Scientist: The target is the HMG box domain-containing protein from Acrobeloides nanus: MTAKKSAKDSNAPKRPMSAYFFFVQDARPRLTQQGLKGPALLKASGVEWKELSPQQKAKFEVQAKDAKAKYEKEMAEYKAAK

The starting antibody Fv, numbered sequentially along each chain, is: VH: QVQLTESGPGLVAPSQSLSITCTVSGFSLTDYAMHWVRQPPGKGLEWLVVIYADGDTSYNSALKSRLSISKDNSKSQVFLKMNSLQTDDTAMYYCARSGGEWYWGQGTTLTVSS VL: DIELTQSPATLSVTPGDSVSLSCRASQSVDSILHWYQQKSHESPRLLIKYASARNSGIPSRFSGSGSGTDFTLSINSVETEDFGMYFCQQRSPGQITFGGGTKLEIK

Colleague: All structures and binding effects here come from computation rather than measurement.

Scientist: Heavy-chain Y52 in CDR-H2 rests against target K50 and E51. Does Y to F at position 52 give better predicted affinity than the starting design has?

Colleague: No, predicted affinity is about equal, so the start remains the running best. F52 touches the same two residues, suggesting the hydroxyl adds little in this setting.

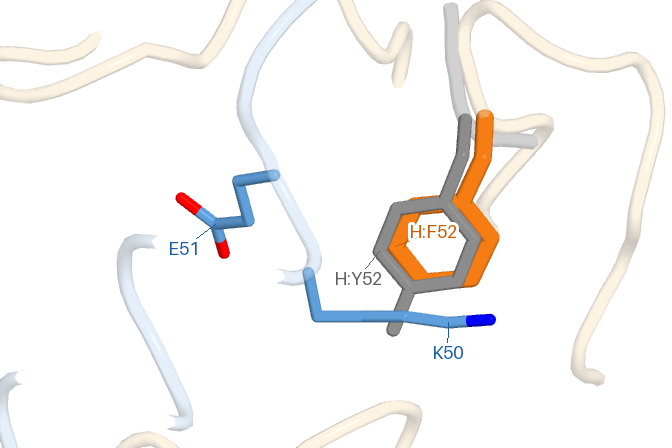
Heavy-chain Y to F at position 52, with the old side chain gray, the new one orange, and target K50 and E51 blue. In every panel, a dashed line is a polar contact in that particular model; the text follows the consensus of the predictions, so the two can differ.

Scientist: Heavy-chain S98 in CDR-H3 hydrogen-bonds to target E51, and light-chain I32 in CDR-L1 contacts target K43 and A44. How does S to W at position 98, with I to R at position 32, fare?

Colleague: It is predicted to fare worse, with no reliable placement on the target. Tryptophan removes a bonding hydroxyl and arginine may repel target K43, but their effects cannot be separated.

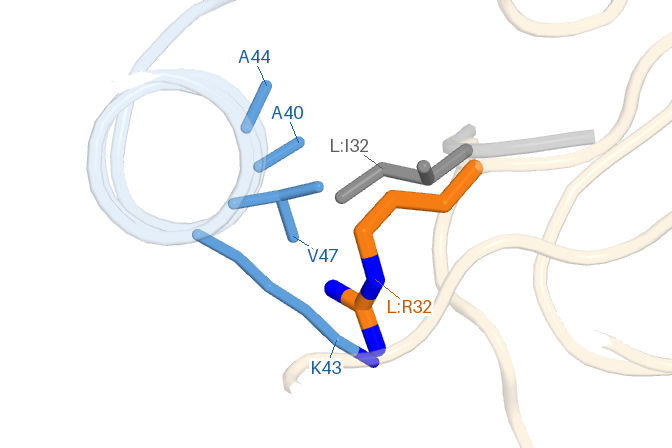
Light-chain I to R at position 32, overlaid on the earlier pose beside target A40, K43, A44 and V47.

Scientist: Heavy-chain A33 in CDR-H1 has no steady contact, while light-chain D30 in CDR-L1 touches target A40 and forms a salt bridge with K43. Should I expect A to R at position 33, with D to V at position 30, to change binding?

Colleague: Expect a change for the worse. The pose is uncertain, and the bulky arginine, the replaced aspartate or both could be responsible.

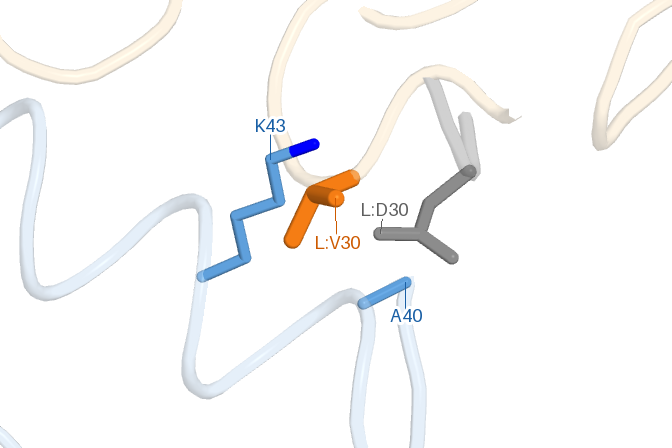
Light-chain D to V at position 30, overlaid on the earlier pose beside target A40 and K43.

Scientist: Heavy-chain G99 in CDR-H3 hydrogen-bonds to target E51 through its backbone. I'm deciding whether to order G to S at position 99. Is predicted binding better or worse?

Colleague: Neither, it is predicted to be about the same, so glycine stays. S99 bonds to target Q56 instead, probably an even trade.

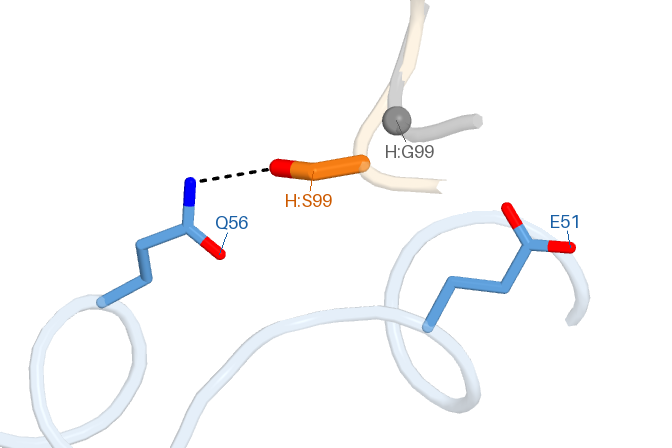
Heavy-chain G to S at position 99, with target E51 and Q56.

Scientist: In the light chain's CDR-L1, S28 lacks a steady contact and I32 lies against target K43 and A44. Is S to Y at position 28, with I to V at position 32, likely to hurt the interaction?

Colleague: Yes, it is predicted to hurt, and no dependable pose emerges. The shorter valine may fill the space less well, though the tyrosine could also contribute.

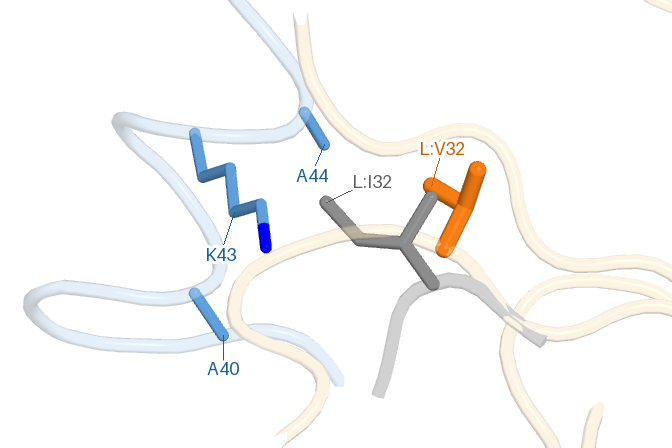
Light-chain I to V at position 32, overlaid on the earlier pose beside target A40, K43 and A44.

Scientist: Suppose someone swaps in heavy-chain G to L at position 99 and light-chain S to A at position 31. G99 has that backbone bond to target E51, and S31 in CDR-L1 grazes target L36 and A40. Is that an upgrade?

Colleague: Yes, a predicted upgrade, and both mutations enter the running best. L99 nestles against target E51 and L52, while A31 keeps the same faint contacts. Leucine's added nonpolar surface is a plausible reason, but neither mutation is tested alone.

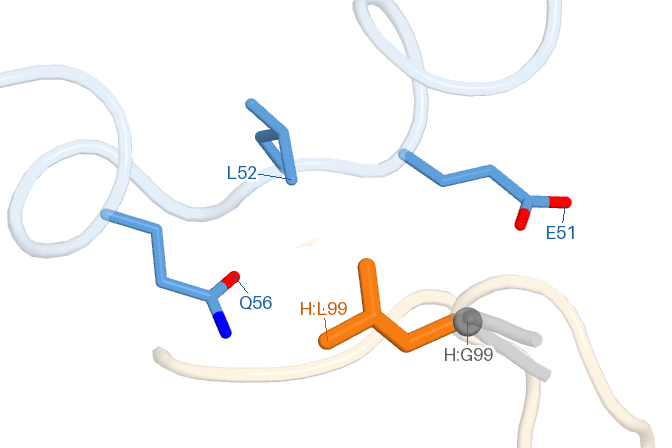
Heavy-chain G to L at position 99, with target E51, L52 and Q56.

Scientist: Heavy-chain Y52 still contacts target K50 and E51. Does Y to F at position 52 give better predicted affinity than this running best has?

Colleague: No, poorer predicted affinity, with an unreliable pose. The same mutation is neutral in the starting design, so the hydroxyl's value seems to depend on the surrounding sequence. The contacts don't explain why.

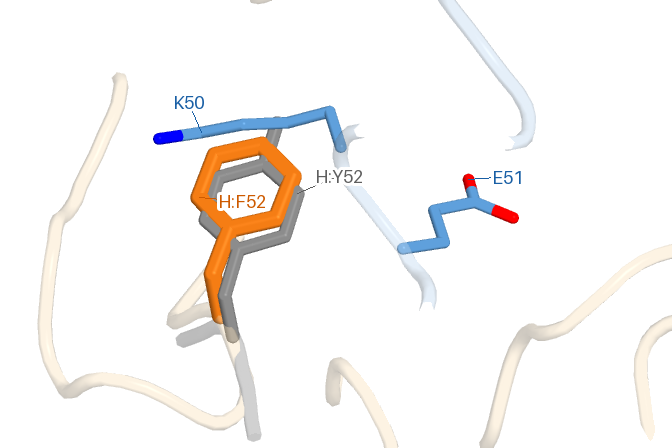
Heavy-chain Y to F at position 52, with target K50 and E51.

Scientist: Briefly, how does heavy-chain Y to M at position 52 fare, replacing that ring beside target K50 and E51?

Colleague: It is predicted to fare far worse and cannot be placed with confidence. Flexible methionine may be a poor substitute for a flat ring against those long side chains.

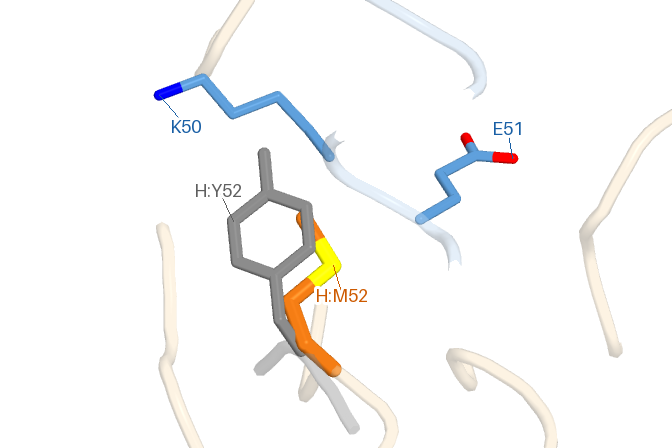
Heavy-chain Y to M at position 52, with target K50 and E51.

Scientist: Should I expect heavy-chain Y to W at position 52, at the same contact, to leave binding intact or change it?

Colleague: Expect a large change for the worse, again without a trustworthy pose. Being aromatic is apparently insufficient, and tyrosine's size and hydroxyl may both matter.

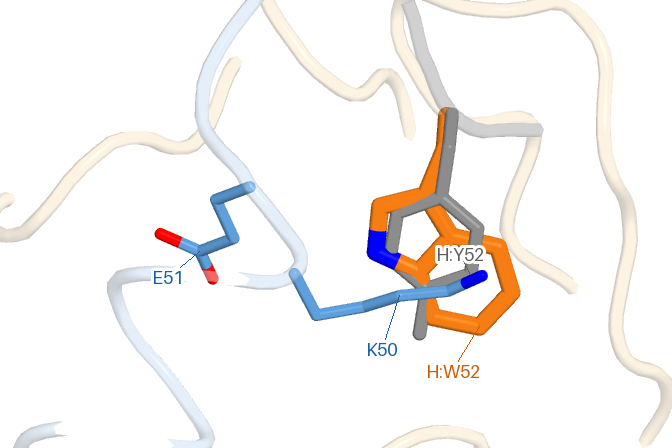
Heavy-chain Y to W at position 52, with target K50 and E51.

Scientist: Heavy-chain D31 in CDR-H1 only brushes target S53, Q55 and Q56. If I order D to T at position 31, should I expect better or worse binding?

Colleague: Worse; predicted binding drops. The variant's placement is uncertain, and such faint original contacts don't explain the loss.

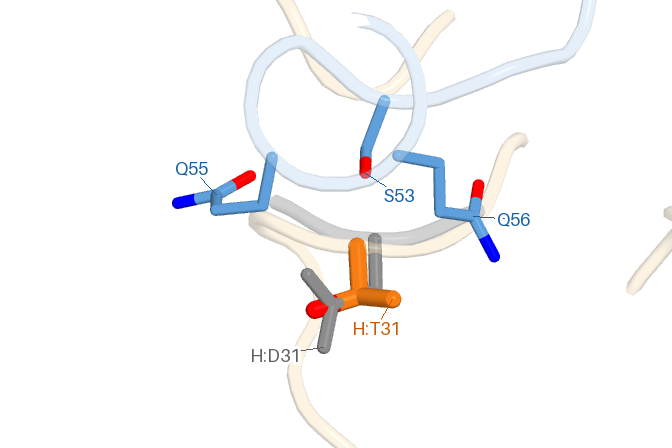
Heavy-chain D to T at position 31, with target S53, Q55 and Q56.

Scientist: Heavy-chain D56 in CDR-H2 forms a salt bridge with target K50. Is D to Y at position 56 likely to hurt?

Colleague: Yes, it is predicted to hurt badly, leaving no reliable pose. Losing the charge pair probably matters, and the larger ring may also crowd the site.

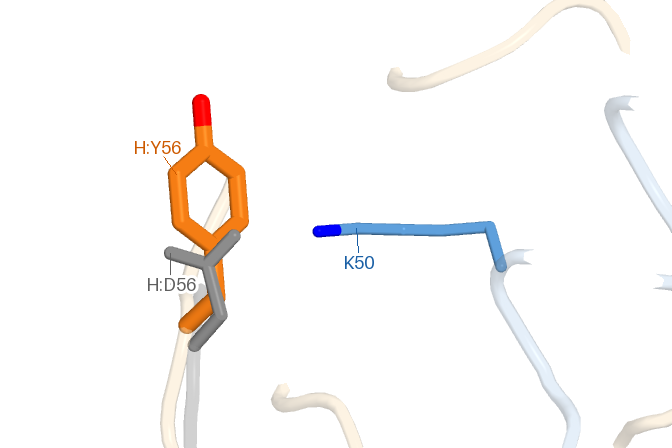
Heavy-chain D to Y at position 56, overlaid on the earlier pose beside target K50.

Scientist: Suppose someone makes light-chain D to S at position 30, where aspartate touches target A40 and pairs with K43. Is that an upgrade?

Colleague: No, the prediction is more of a wash, so D30 stays. Serine keeps the A40 contact without the salt bridge, suggesting that this charge pair contributes little overall.

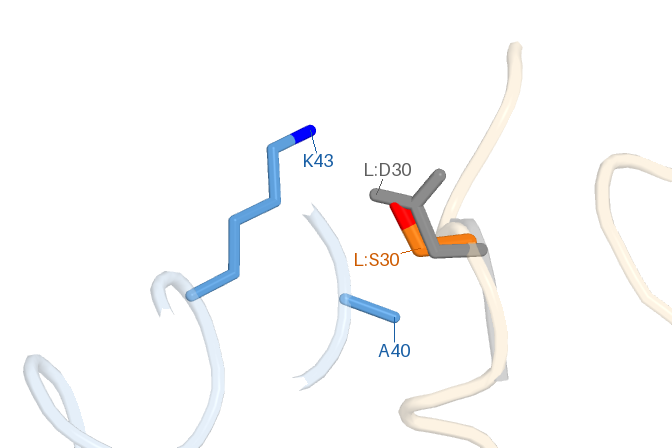
Light-chain D to S at position 30, with target A40 and K43.

Scientist: Does light-chain D to L at position 30, replacing that same partner of target A40 and K43, give better predicted affinity?

Colleague: Yes, better predicted affinity, making this the running best. L30 lies against target P39, A40 and K43, and light-chain S92 gains a hydrogen bond to K43. Proline, alanine and lysine's hydrocarbon stem probably offer a nonpolar patch that suits leucine. The earlier valine is shorter and comes with a second mutation, so it need not contradict this.

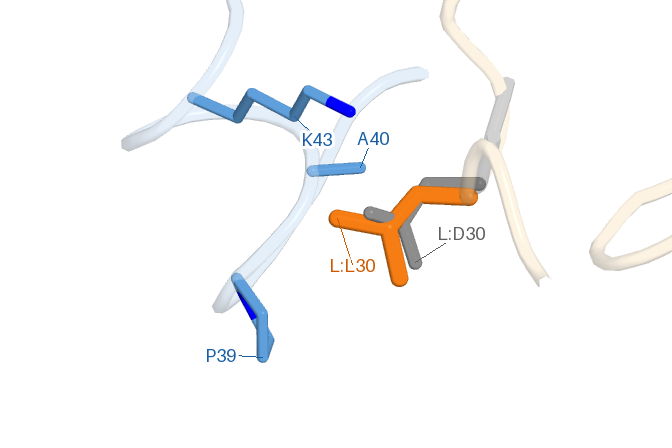
Light-chain D to L at position 30, with target P39, A40 and K43.

Scientist: Light-chain L30 now covers that patch, while heavy-chain S58 in CDR-H2 has no steady contact. How does L to G at position 30, with S to A at position 58, fare?

Colleague: It is predicted to fare far worse, with no dependable placement. Glycine removes leucine's contact surface and may loosen the loop, although an effect from position 58 cannot be excluded.

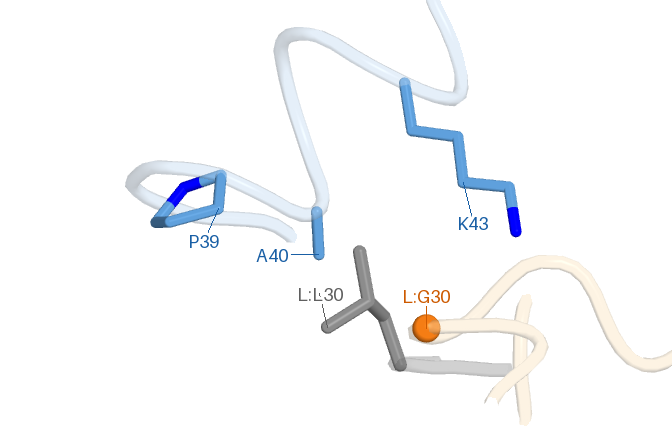
Light-chain L to G at position 30, with target P39, A40 and K43.

Scientist: Light-chain Y50 in CDR-L2 contacts target L31, Q34, L36 and A44, and hydrogen-bonds to E48. Should I expect Y to N at position 50 to leave binding intact?

Colleague: No, expect a change for the worse. N50 hydrogen-bonds to target Q34 and touches L36, but loses L31, A44 and E48. A small polar side chain probably cannot cover this largely nonpolar surface.

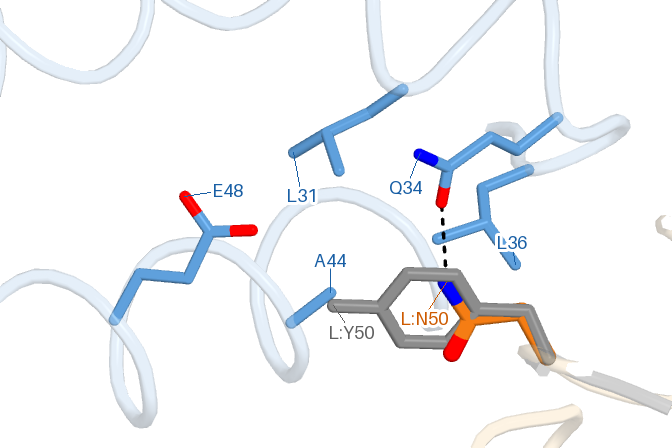
Light-chain Y to N at position 50, with target L31, Q34, L36, A44 and E48.

Scientist: Light-chain I96 in CDR-L3 makes no steady target contact. Suppose someone swaps in I to T at position 96. Is that an upgrade?

Colleague: Yes, a predicted upgrade, and it is kept. T96 also lacks steady contact, but heavy-chain A33 now touches target E51, and light-chain I32 reaches target A40. Heavy-chain L99 trades its packing against E51 for a backbone hydrogen bond, while light-chain S92 loses its bond to target K43. The benefit is presumably indirect, perhaps through a shift in the loops.

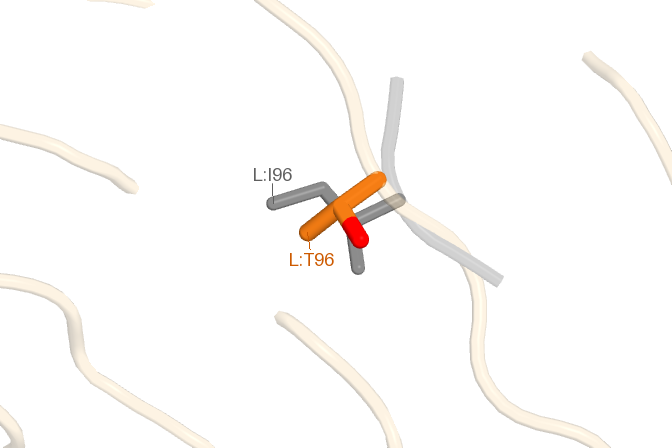
Light-chain I to T at position 96, with no target residue close enough to draw.

Scientist: Which design is best overall?

Colleague: The one carrying heavy-chain L99 and light-chain L30, A31 and T96: VH: QVQLTESGPGLVAPSQSLSITCTVSGFSLTDYAMHWVRQPPGKGLEWLVVIYADGDTSYNSALKSRLSISKDNSKSQVFLKMNSLQTDDTAMYYCARSLGEWYWGQGTTLTVSS VL: DIELTQSPATLSVTPGDSVSLSCRASQSVLAILHWYQQKSHESPRLLIKYASARNSGIPSRFSGSGSGTDFTLSINSVETEDFGMYFCQQRSPGQTTFGGGTKLEIK

It is predicted to bind far better than the start, with moderate confidence in the modelled interface.

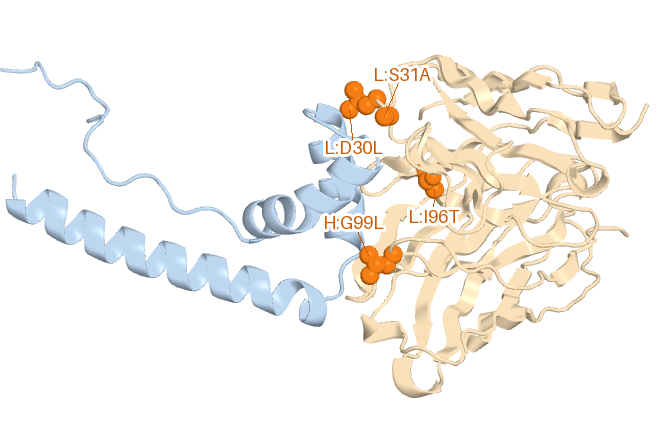
The final complex, with the target pale blue, the binder pale orange and side chains that differ from the start as orange spheres.

Scientist: What does this target want from a binder?

Colleague: The predictions favor nonpolar coverage from the light chain: leucine at position 30 against target P39, A40 and K43, isoleucine at 32 against target K43 and A44, and tyrosine at 50 across target L31, Q34 and L36. Away from the contacts, they prefer threonine to isoleucine at light-chain position 96.

On the heavy chain, they favor Y52 against target K50 and E51, and negatively charged D56 paired with K50. Leucine at 99 reaches target L52, though its benefit is seen only alongside light-chain A31. Target E51 is surrounded by polar partners, with hydrogen bonds from heavy-chain H35, S98 and the L99 backbone, and a salt bridge from light-chain R91.

The predictions argue against replacing heavy-chain Y52, D56 or even peripheral D31, and against shrinking light-chain Y50. Glycine at light-chain position 30 and replacements for light-chain I32 also look risky, though that evidence comes from paired mutations. Salt bridges need judging individually: the one to target K50 appears worth keeping, while beside target K43 the predictions favor leucine's packing over the charge pair.